Target, ribonuclease P protein component: MLSKQFKLDLRSDKNFFYNCKKKHLQEFSVFYKKHTKDGLKIAIIVPKKTVKLATDRNRIKRIFYSVIEKLPEGIKNKNINVVIVVNKADIKEKDLNLIKTIEGSLVEITV

Starting design, a 75-residue minibinder: QKKKKKAFKKVTSKLFSKLLEEGGDEDAIALFAMAILAFDQGDDEETIKYLRSLSKVVPGSLSKYIEELIEILNQ

Computed backbone of the complex, before any changes:
Amino acid sequence: MLSKQFKLDLRSDKNFFYNCKKKHLQEFSVFYKKHTKDGLKIAIIVPKKTVKLATDRNRIKRIFYSVIEKLPEGIKNKNINVVIVVNKADIKEKDLNLIKTIEGSLVEITV
Amino acid sequence: QKKKKKAFKKVTSKLFSKLLEEGGDEDAIALFAMAILAFDQGDDEETIKYLRSLSKVVPGSLSKYIEELIEILNQ
């Protein structure tokens, strides 16, 4: 479960998706925008259209949360709001290439 | 064109604000986000596809904003 300190609330930024930077990968898309304080904030969206079963959606969210929680503190302290939209259903926690892609994407957007 | 992009951005801001007021349904937000991504890539056809999918999952009161966006893209 992702700590509440990392939970993103978009209600304060109605122009987020218009103003954000975007990266589209096969497995997921990343929408991100620098902010002034409070460190890294992330929302993981696993669409029902993409992943039918709620248990699978929750499992996939946990994969992303696990990568996020293990990020270096230097990355977690960056003031950035991030939305990730999952693009495919076949996401496995043992997929090392996927784990590297998630980590690499999050490191890249914080530099 | 600059006017087309400016008009599109203005309407998307209104639509997103309304999506959040209606409870911020994650599926609607994902479709909205993917529509904006497609628009930024210059793919108006893909943008329209996401907007039409979004129209199917939002309250009817929001459909007018989606129709306006599609009209802008068809100019």

All structures were modelled, so every effect on binding is a prediction rather than a measurement.

## Variant 1: L20K, E26D

With L20K and E26D, predicted binding was weaker than for the starting design, which remained the parent. Leu20, on binder helix 1, had rested against target Leu10 and Arg11, and lysine kept only Leu10. On helix 2, shortening Glu26 to aspartate exchanged a salt bridge to target Lys61 for contact with target Ile45. A positive charge beside the target's arginine may have been unfavourable, but this pair could not separate the two effects.

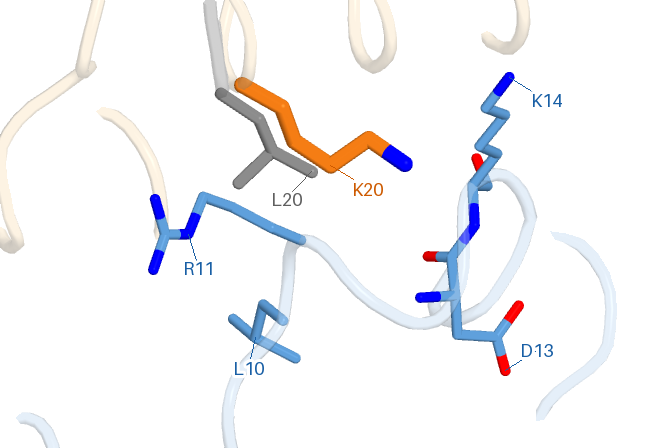
L20K near target Leu10, Arg11 and Lys14, with the old side chain in gray, the new one in orange and target residues in blue. In every panel, a dashed line is a polar contact in that particular model; the text counts only contacts that most of the models share.

## Variant 2: A33Q, M34L

A33Q with M34L came out far behind in the prediction. On helix 2, Ala33 had sat against target Phe17 and Phe31. Glutamine kept both and reached target Val85, while Leu34 lost the methionine's hold on target Phe31 and Val85. Binder Ile29, Ala30 and Leu37 also lost hydrophobic contacts, suggesting that the larger polar residue, the branched leucine or both had unseated the helix.

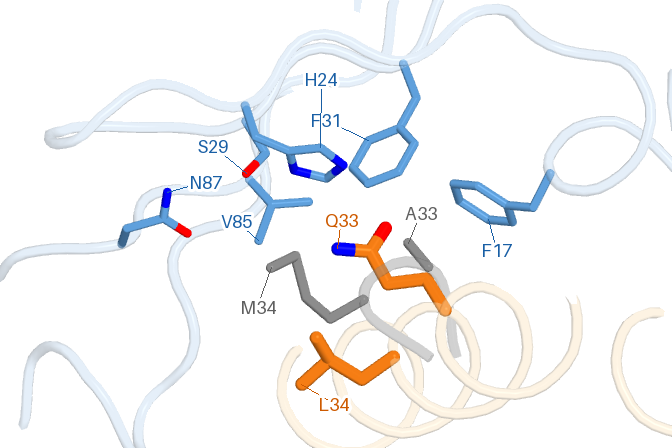
A33Q and M34L beside target Phe17, Phe31 and Val85.

## Variant 3: S17H, F32M

The modelled interaction got stronger with S17H and F32M, and this variant became the parent. Ser17 on helix 1 had only grazed target Lys14, whereas the larger histidine lay against it. On helix 2, Met32 preserved the phenylalanine's contact with target Phe17, and nearby Met34 gained target Ser29. Fuller packing around the target's lysine was a plausible benefit, though the flexible methionine could also have helped.

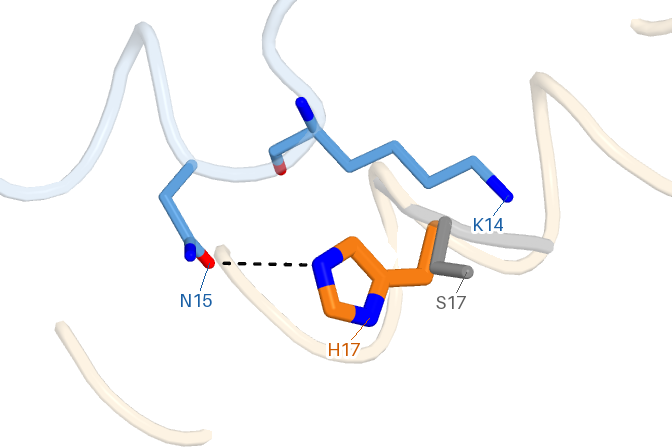
S17H next to target Lys14 and Asn15.

## Variant 4: A30Y, I36L

Predicted binding was much weaker after A30Y and I36L, and neither was kept. Binder Ala30 had touched target Ile45 and Val85; tyrosine met Pro47 and Val85 instead. Further along helix 2, Leu36 held target Phe17 but lost Lys22. Binder Met34 also came away from target Ser29, Phe31 and Val85, as might happen if a bulky ring propped the helix off the surface.

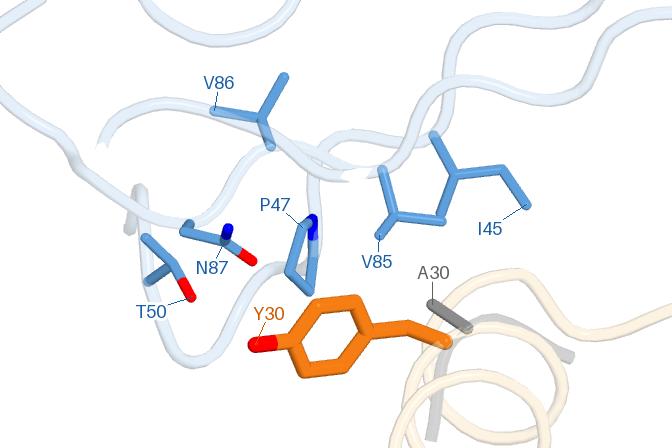
A30Y among target Ile45, Pro47 and Val85.

## Variant 5: I29M, D40S

I29M and D40S put the design behind the parent in the prediction. Ile29 on helix 2 had fitted against target Leu10 and Phe17, but methionine left that hydrophobic patch and merely brushed target Ile45. Binder Ser40 still touched target Lys22, as the aspartate had. Lost isoleucine packing was the more visible explanation, although removing a negative charge near a lysine may have added to the cost.

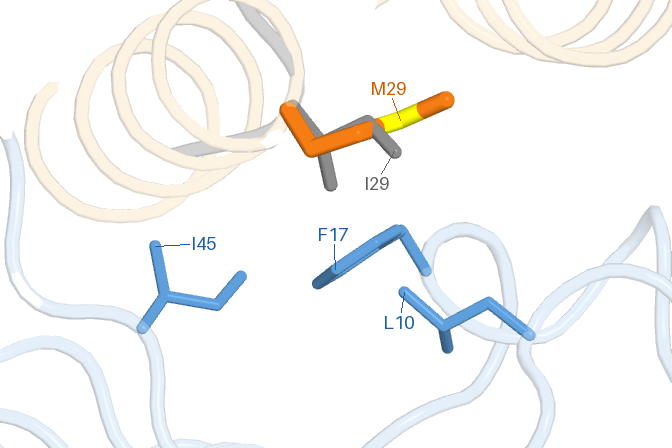
I29M with target Leu10, Phe17 and Ile45.

## Variant 6: L37A, S53N

Combining L37A with S53N weakened the modelled interaction, so the parent stood. Leu37 on helix 2 had spanned target Lys22, His24 and Phe31, of which the short alanine reached only Phe31. On helix 3, Ser53 had hydrogen-bonded to target Lys49, and asparagine made only glancing contact. Either the thinner packing or the missing bond could have accounted for the decline.

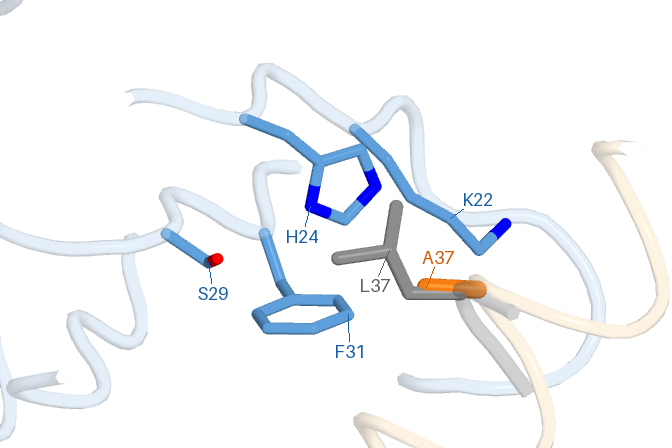
L37A facing target Lys22, His24 and Phe31.

## Variant 7: S13F, F16V

The variant carrying S13F and F16V came out behind in the prediction. On helix 1, Phe13 lay against target Asn15 and Tyr18 but could not form the serine's hydrogen bond to Asn15. Valine scarcely reached target Lys14 and Phe17, which binder Phe16 had covered, and binder Ile29, Met32 and Ile36 lost contacts too. An aromatic ring at position 13 apparently could not substitute for the original arrangement.

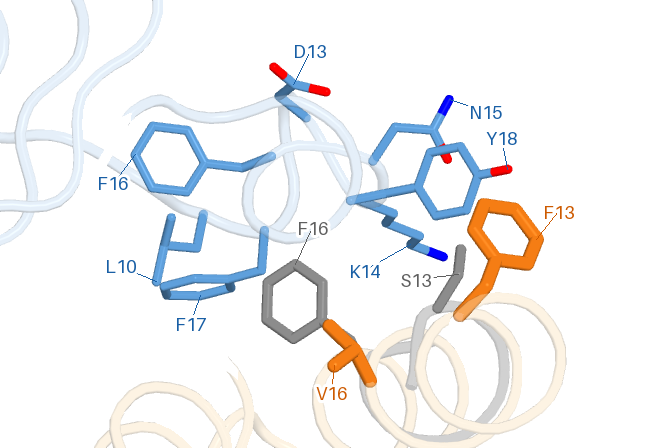
F16V and S13F near target Lys14, Asn15, Phe17 and Tyr18.

## Variant 8: D27Y, A33M

D27Y together with A33M made predicted binding much weaker. Asp27 on helix 2 had hydrogen-bonded to the backbone of target Lys48; tyrosine gave this up and leaned on Pro47 and Lys49 in the same target loop. Binder Met33 added target Val83 to the alanine's contacts, yet Ile29 lost target Phe17 and Ala30 lost target Val85. The same losses had accompanied glutamine at position 33, hinting that extra bulk there displaced its neighbours.

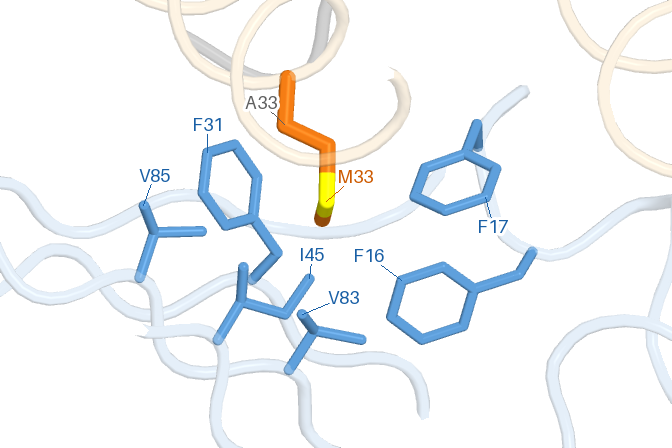
A33M among target Phe17, Phe31 and Val83.

## Variant 9: D27E, M34T

The modelled interaction got weaker with D27E and M34T. Binder Glu27 kept the bond to the backbone of target Lys48, added another to that of Lys49 and touched Pro47. Binder Thr34, however, lost target Ser29 and Phe31 and hardly reached Val85, while Ser53 lost its bond to target Lys49. The extra loop contacts seemed insufficient to offset these losses, especially the packing of the long methionine.

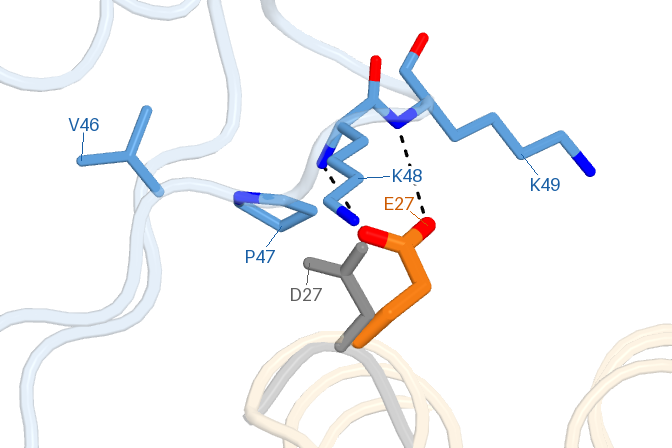
D27E along target Pro47, Lys48 and Lys49.

## Variant 10: K10E, I36L

Predicted binding was about the same with K10E and I36L, and neither was carried forward. On helix 1, Glu10 settled against target Tyr18, which lysine had only skimmed. Binder Leu36 this time retained the isoleucine's contacts with target Phe17 and Lys22. A similar aliphatic side chain thus appeared acceptable here, pointing to A30Y as the likelier source of the large loss in variant 4.

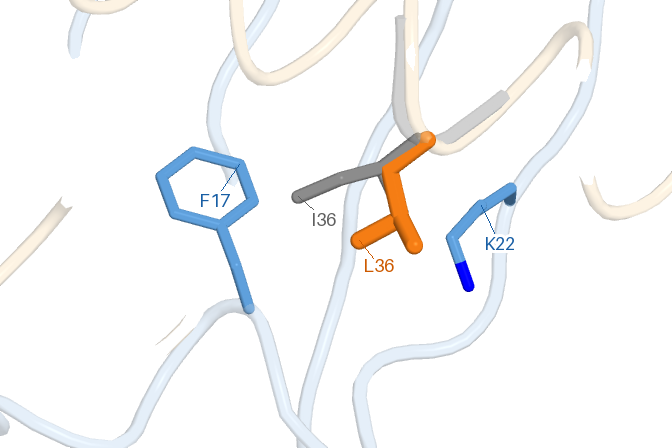
I36L beside target Phe17 and Lys22.

## Variant 11: K10Y, Q41L

K10Y with Q41L came out roughly level with the parent, which was retained. Like the residues they replaced, binder Tyr10 only grazed target Tyr18 and binder Leu41, on helix 2, only grazed target His24. Binder Lys9 gained a hydrogen bond to the backbone of target Tyr18 without evident benefit in the prediction. Both changed positions seemed too peripheral for added hydrophobic surface to matter.

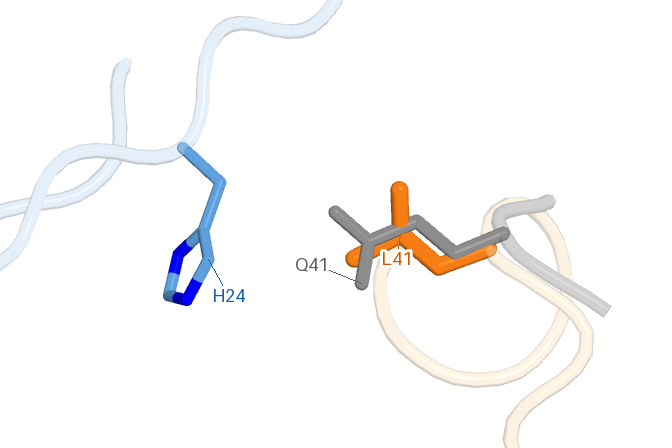
Q41L near target His24.

## Variant 12: K10L, E26D

K10L and E26D left the modelled interaction essentially unchanged and were not adopted. Binder Leu10 made fuller contact with target Tyr18 than lysine had. Binder Asp26 stayed against target Ile45 but again lacked the salt bridge to Lys61. Unless the leucine compensated, that bridge contributed little, which made L20K the more probable cause of the decline in variant 1.

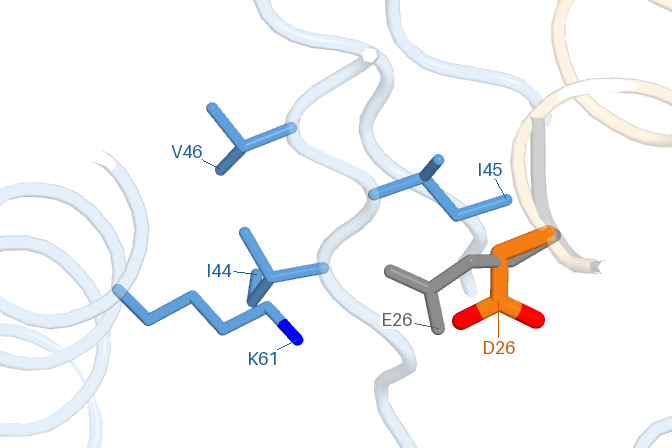
E26D with target Ile45 and Lys61.

## Variant 13: S13N, L31D

S13N plus L31D came out ahead in the prediction and became the new parent. Binder Asn13 preserved the hydrogen bond to target Asn15 while also reaching Tyr18. On helix 2, Leu31 had lacked a stable partner, whereas aspartate formed a salt bridge with target Lys49. Binder Lys9 also bonded to the backbone of target Tyr18. Each change added a chemically suitable contact, so neither could be credited alone.

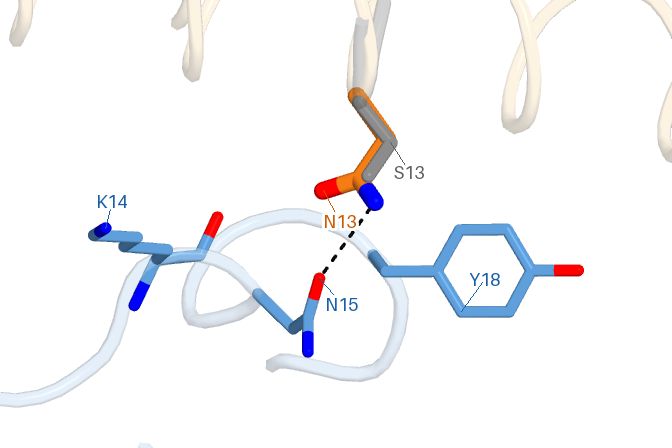
S13N beside target Asn15 and Tyr18.

## Variant 14: A30V, D31S

Against the new parent, A30V and D31S gave much weaker predicted binding. Binder Val30 touched target Ile45 in place of Val85, and Ser31 lost the salt bridge to target Lys49. Helix 1 contacts rearranged as well, with Asn13 losing target Asn15 and Tyr18. Together with the tyrosine result, this suggested little spare room at position 30, although the lost charge may have shared the blame.

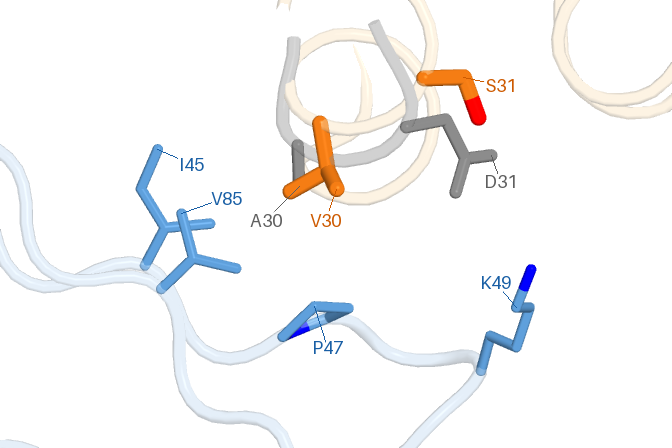
A30V and D31S near target Ile45, Lys49 and Val85.

## Variant 15: L20E, S53E

With L20E and S53E, the design fell behind in the prediction. Binder Glu20 stayed against target Leu10 and Arg11 but lost the leucine's contact with Lys14. Binder Glu53 gave up the serine's hydrogen bond to target Lys49. Neither glutamate formed a salt bridge despite the basic residues nearby. Both charges had now been tried at position 20, and the results were consistent with a preference for nonpolar packing.

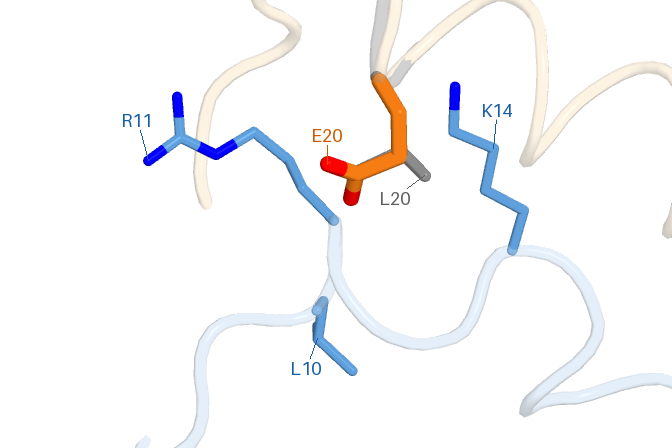
L20E facing target Leu10, Arg11 and Lys14.

## Variant 16: N13M, D40N

The modelled interaction became far weaker with N13M and D40N. Binder Met13 kept contact with target Tyr18 but lost the hydrogen bond to Asn15. Binder Asn40 still touched target Lys22 but, being neutral, could not make the salt bridge that Asp40 formed in this parent. Since packing largely survived at both sites, the lost polar interactions were the likely cause, in unknown proportions.

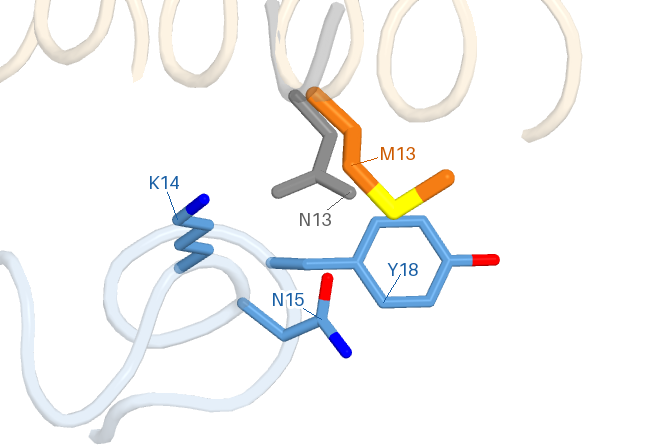
N13M next to target Asn15 and Tyr18.

## Variant 17: A33W, D40E

A33W and D40E left predicted binding far weaker than the parent's. Binder Trp33 extended beyond target Phe17 and Phe31 to target Phe16, Val83 and Val85, but binder Lys9 and Asn13 lost hydrogen bonds. Binder Glu40 touched target Lys22 without the salt bridge, despite keeping its charge. The large ring probably disturbed the overall fit, and the longer acid may have been poorly placed.

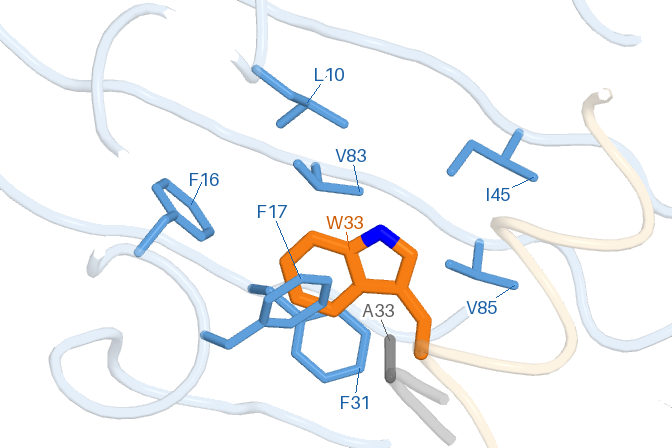
A33W among target Phe16, Phe17, Phe31, Val83 and Val85.

## Variant 18: N13R, A33V

N13R with A33V came out far behind in the prediction. Binder Arg13 lay against target Tyr18 and bonded to it through its own backbone, but lost target Asn15. Binder Val33 kept target Phe17 while trading Phe31 for Ile45. A new salt bridge from binder Asp27 to target Lys48 did not rescue the pair. Even valine may have been too bulky at position 33, though the missing bond to target Asn15 could also have mattered.

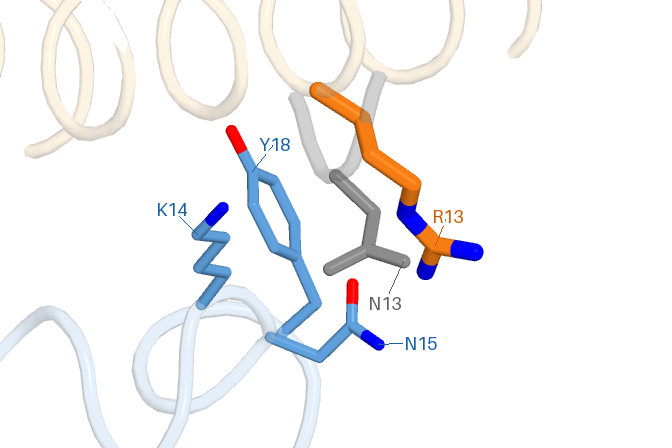
N13R near target Asn15 and Tyr18.

## The best design and what the target wants

Variant 13 was the best overall. It carried S13N, S17H, L31D and F32M, and its predicted binding was much stronger than the starting design's, with a confidently modelled interface.

Final sequence: QKKKKKAFKKVTNKLFHKLLEEGGDEDAIADMAMAILAFDQGDDEETIKYLRSLSKVVPGSLSKYIEELIEILNQ

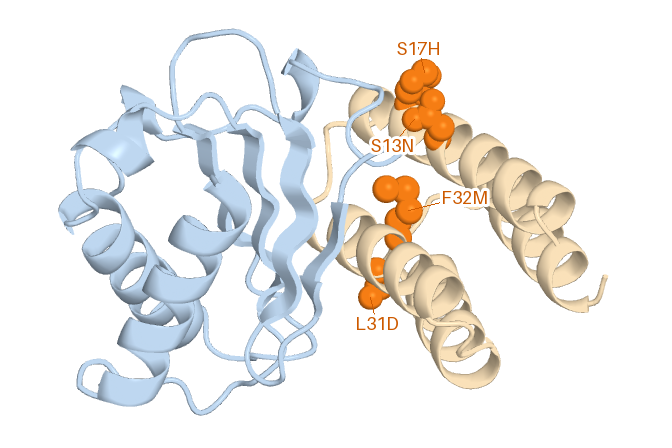
The final complex, with the target in pale blue, the binder in pale orange and the side chains changed by S13N, S17H, L31D and F32M as orange spheres.

The predictions favoured a close-fitting hydrophobic face on binder helix 2, laid across target Phe17, Phe31 and Val85. Alanine suited positions 30 and 33: every variant that enlarged either fell far behind, although each also carried a second change. Around them, binder Ile29, Met32, Met34 and Leu37 supplied longer nonpolar side chains, and position 36 accepted isoleucine or leucine. On helix 1, aromatic Phe16 and aliphatic Leu20 extended the packing toward target Leu10 and Lys14.

Around this core, the models preferred polar groups matched to particular partners. These were Asn13 for target Asn15, His17 for target Lys14 and Asn15, Asp27 for the backbone of target Lys48, Asp31 and Ser53 for target Lys49, and Asp40 for target Lys22. Binder positions 10 and 41, and probably 26, were more tolerant.

The predictions argued against adding bulk at the two alanines, shortening the surrounding hydrophobic residues, charging position 20, or giving up the bond to target Asn15 or the salt bridges to target Lys22 and Lys49. They favoured additions that left the existing fit intact over side chains that gained contacts at their neighbours' expense.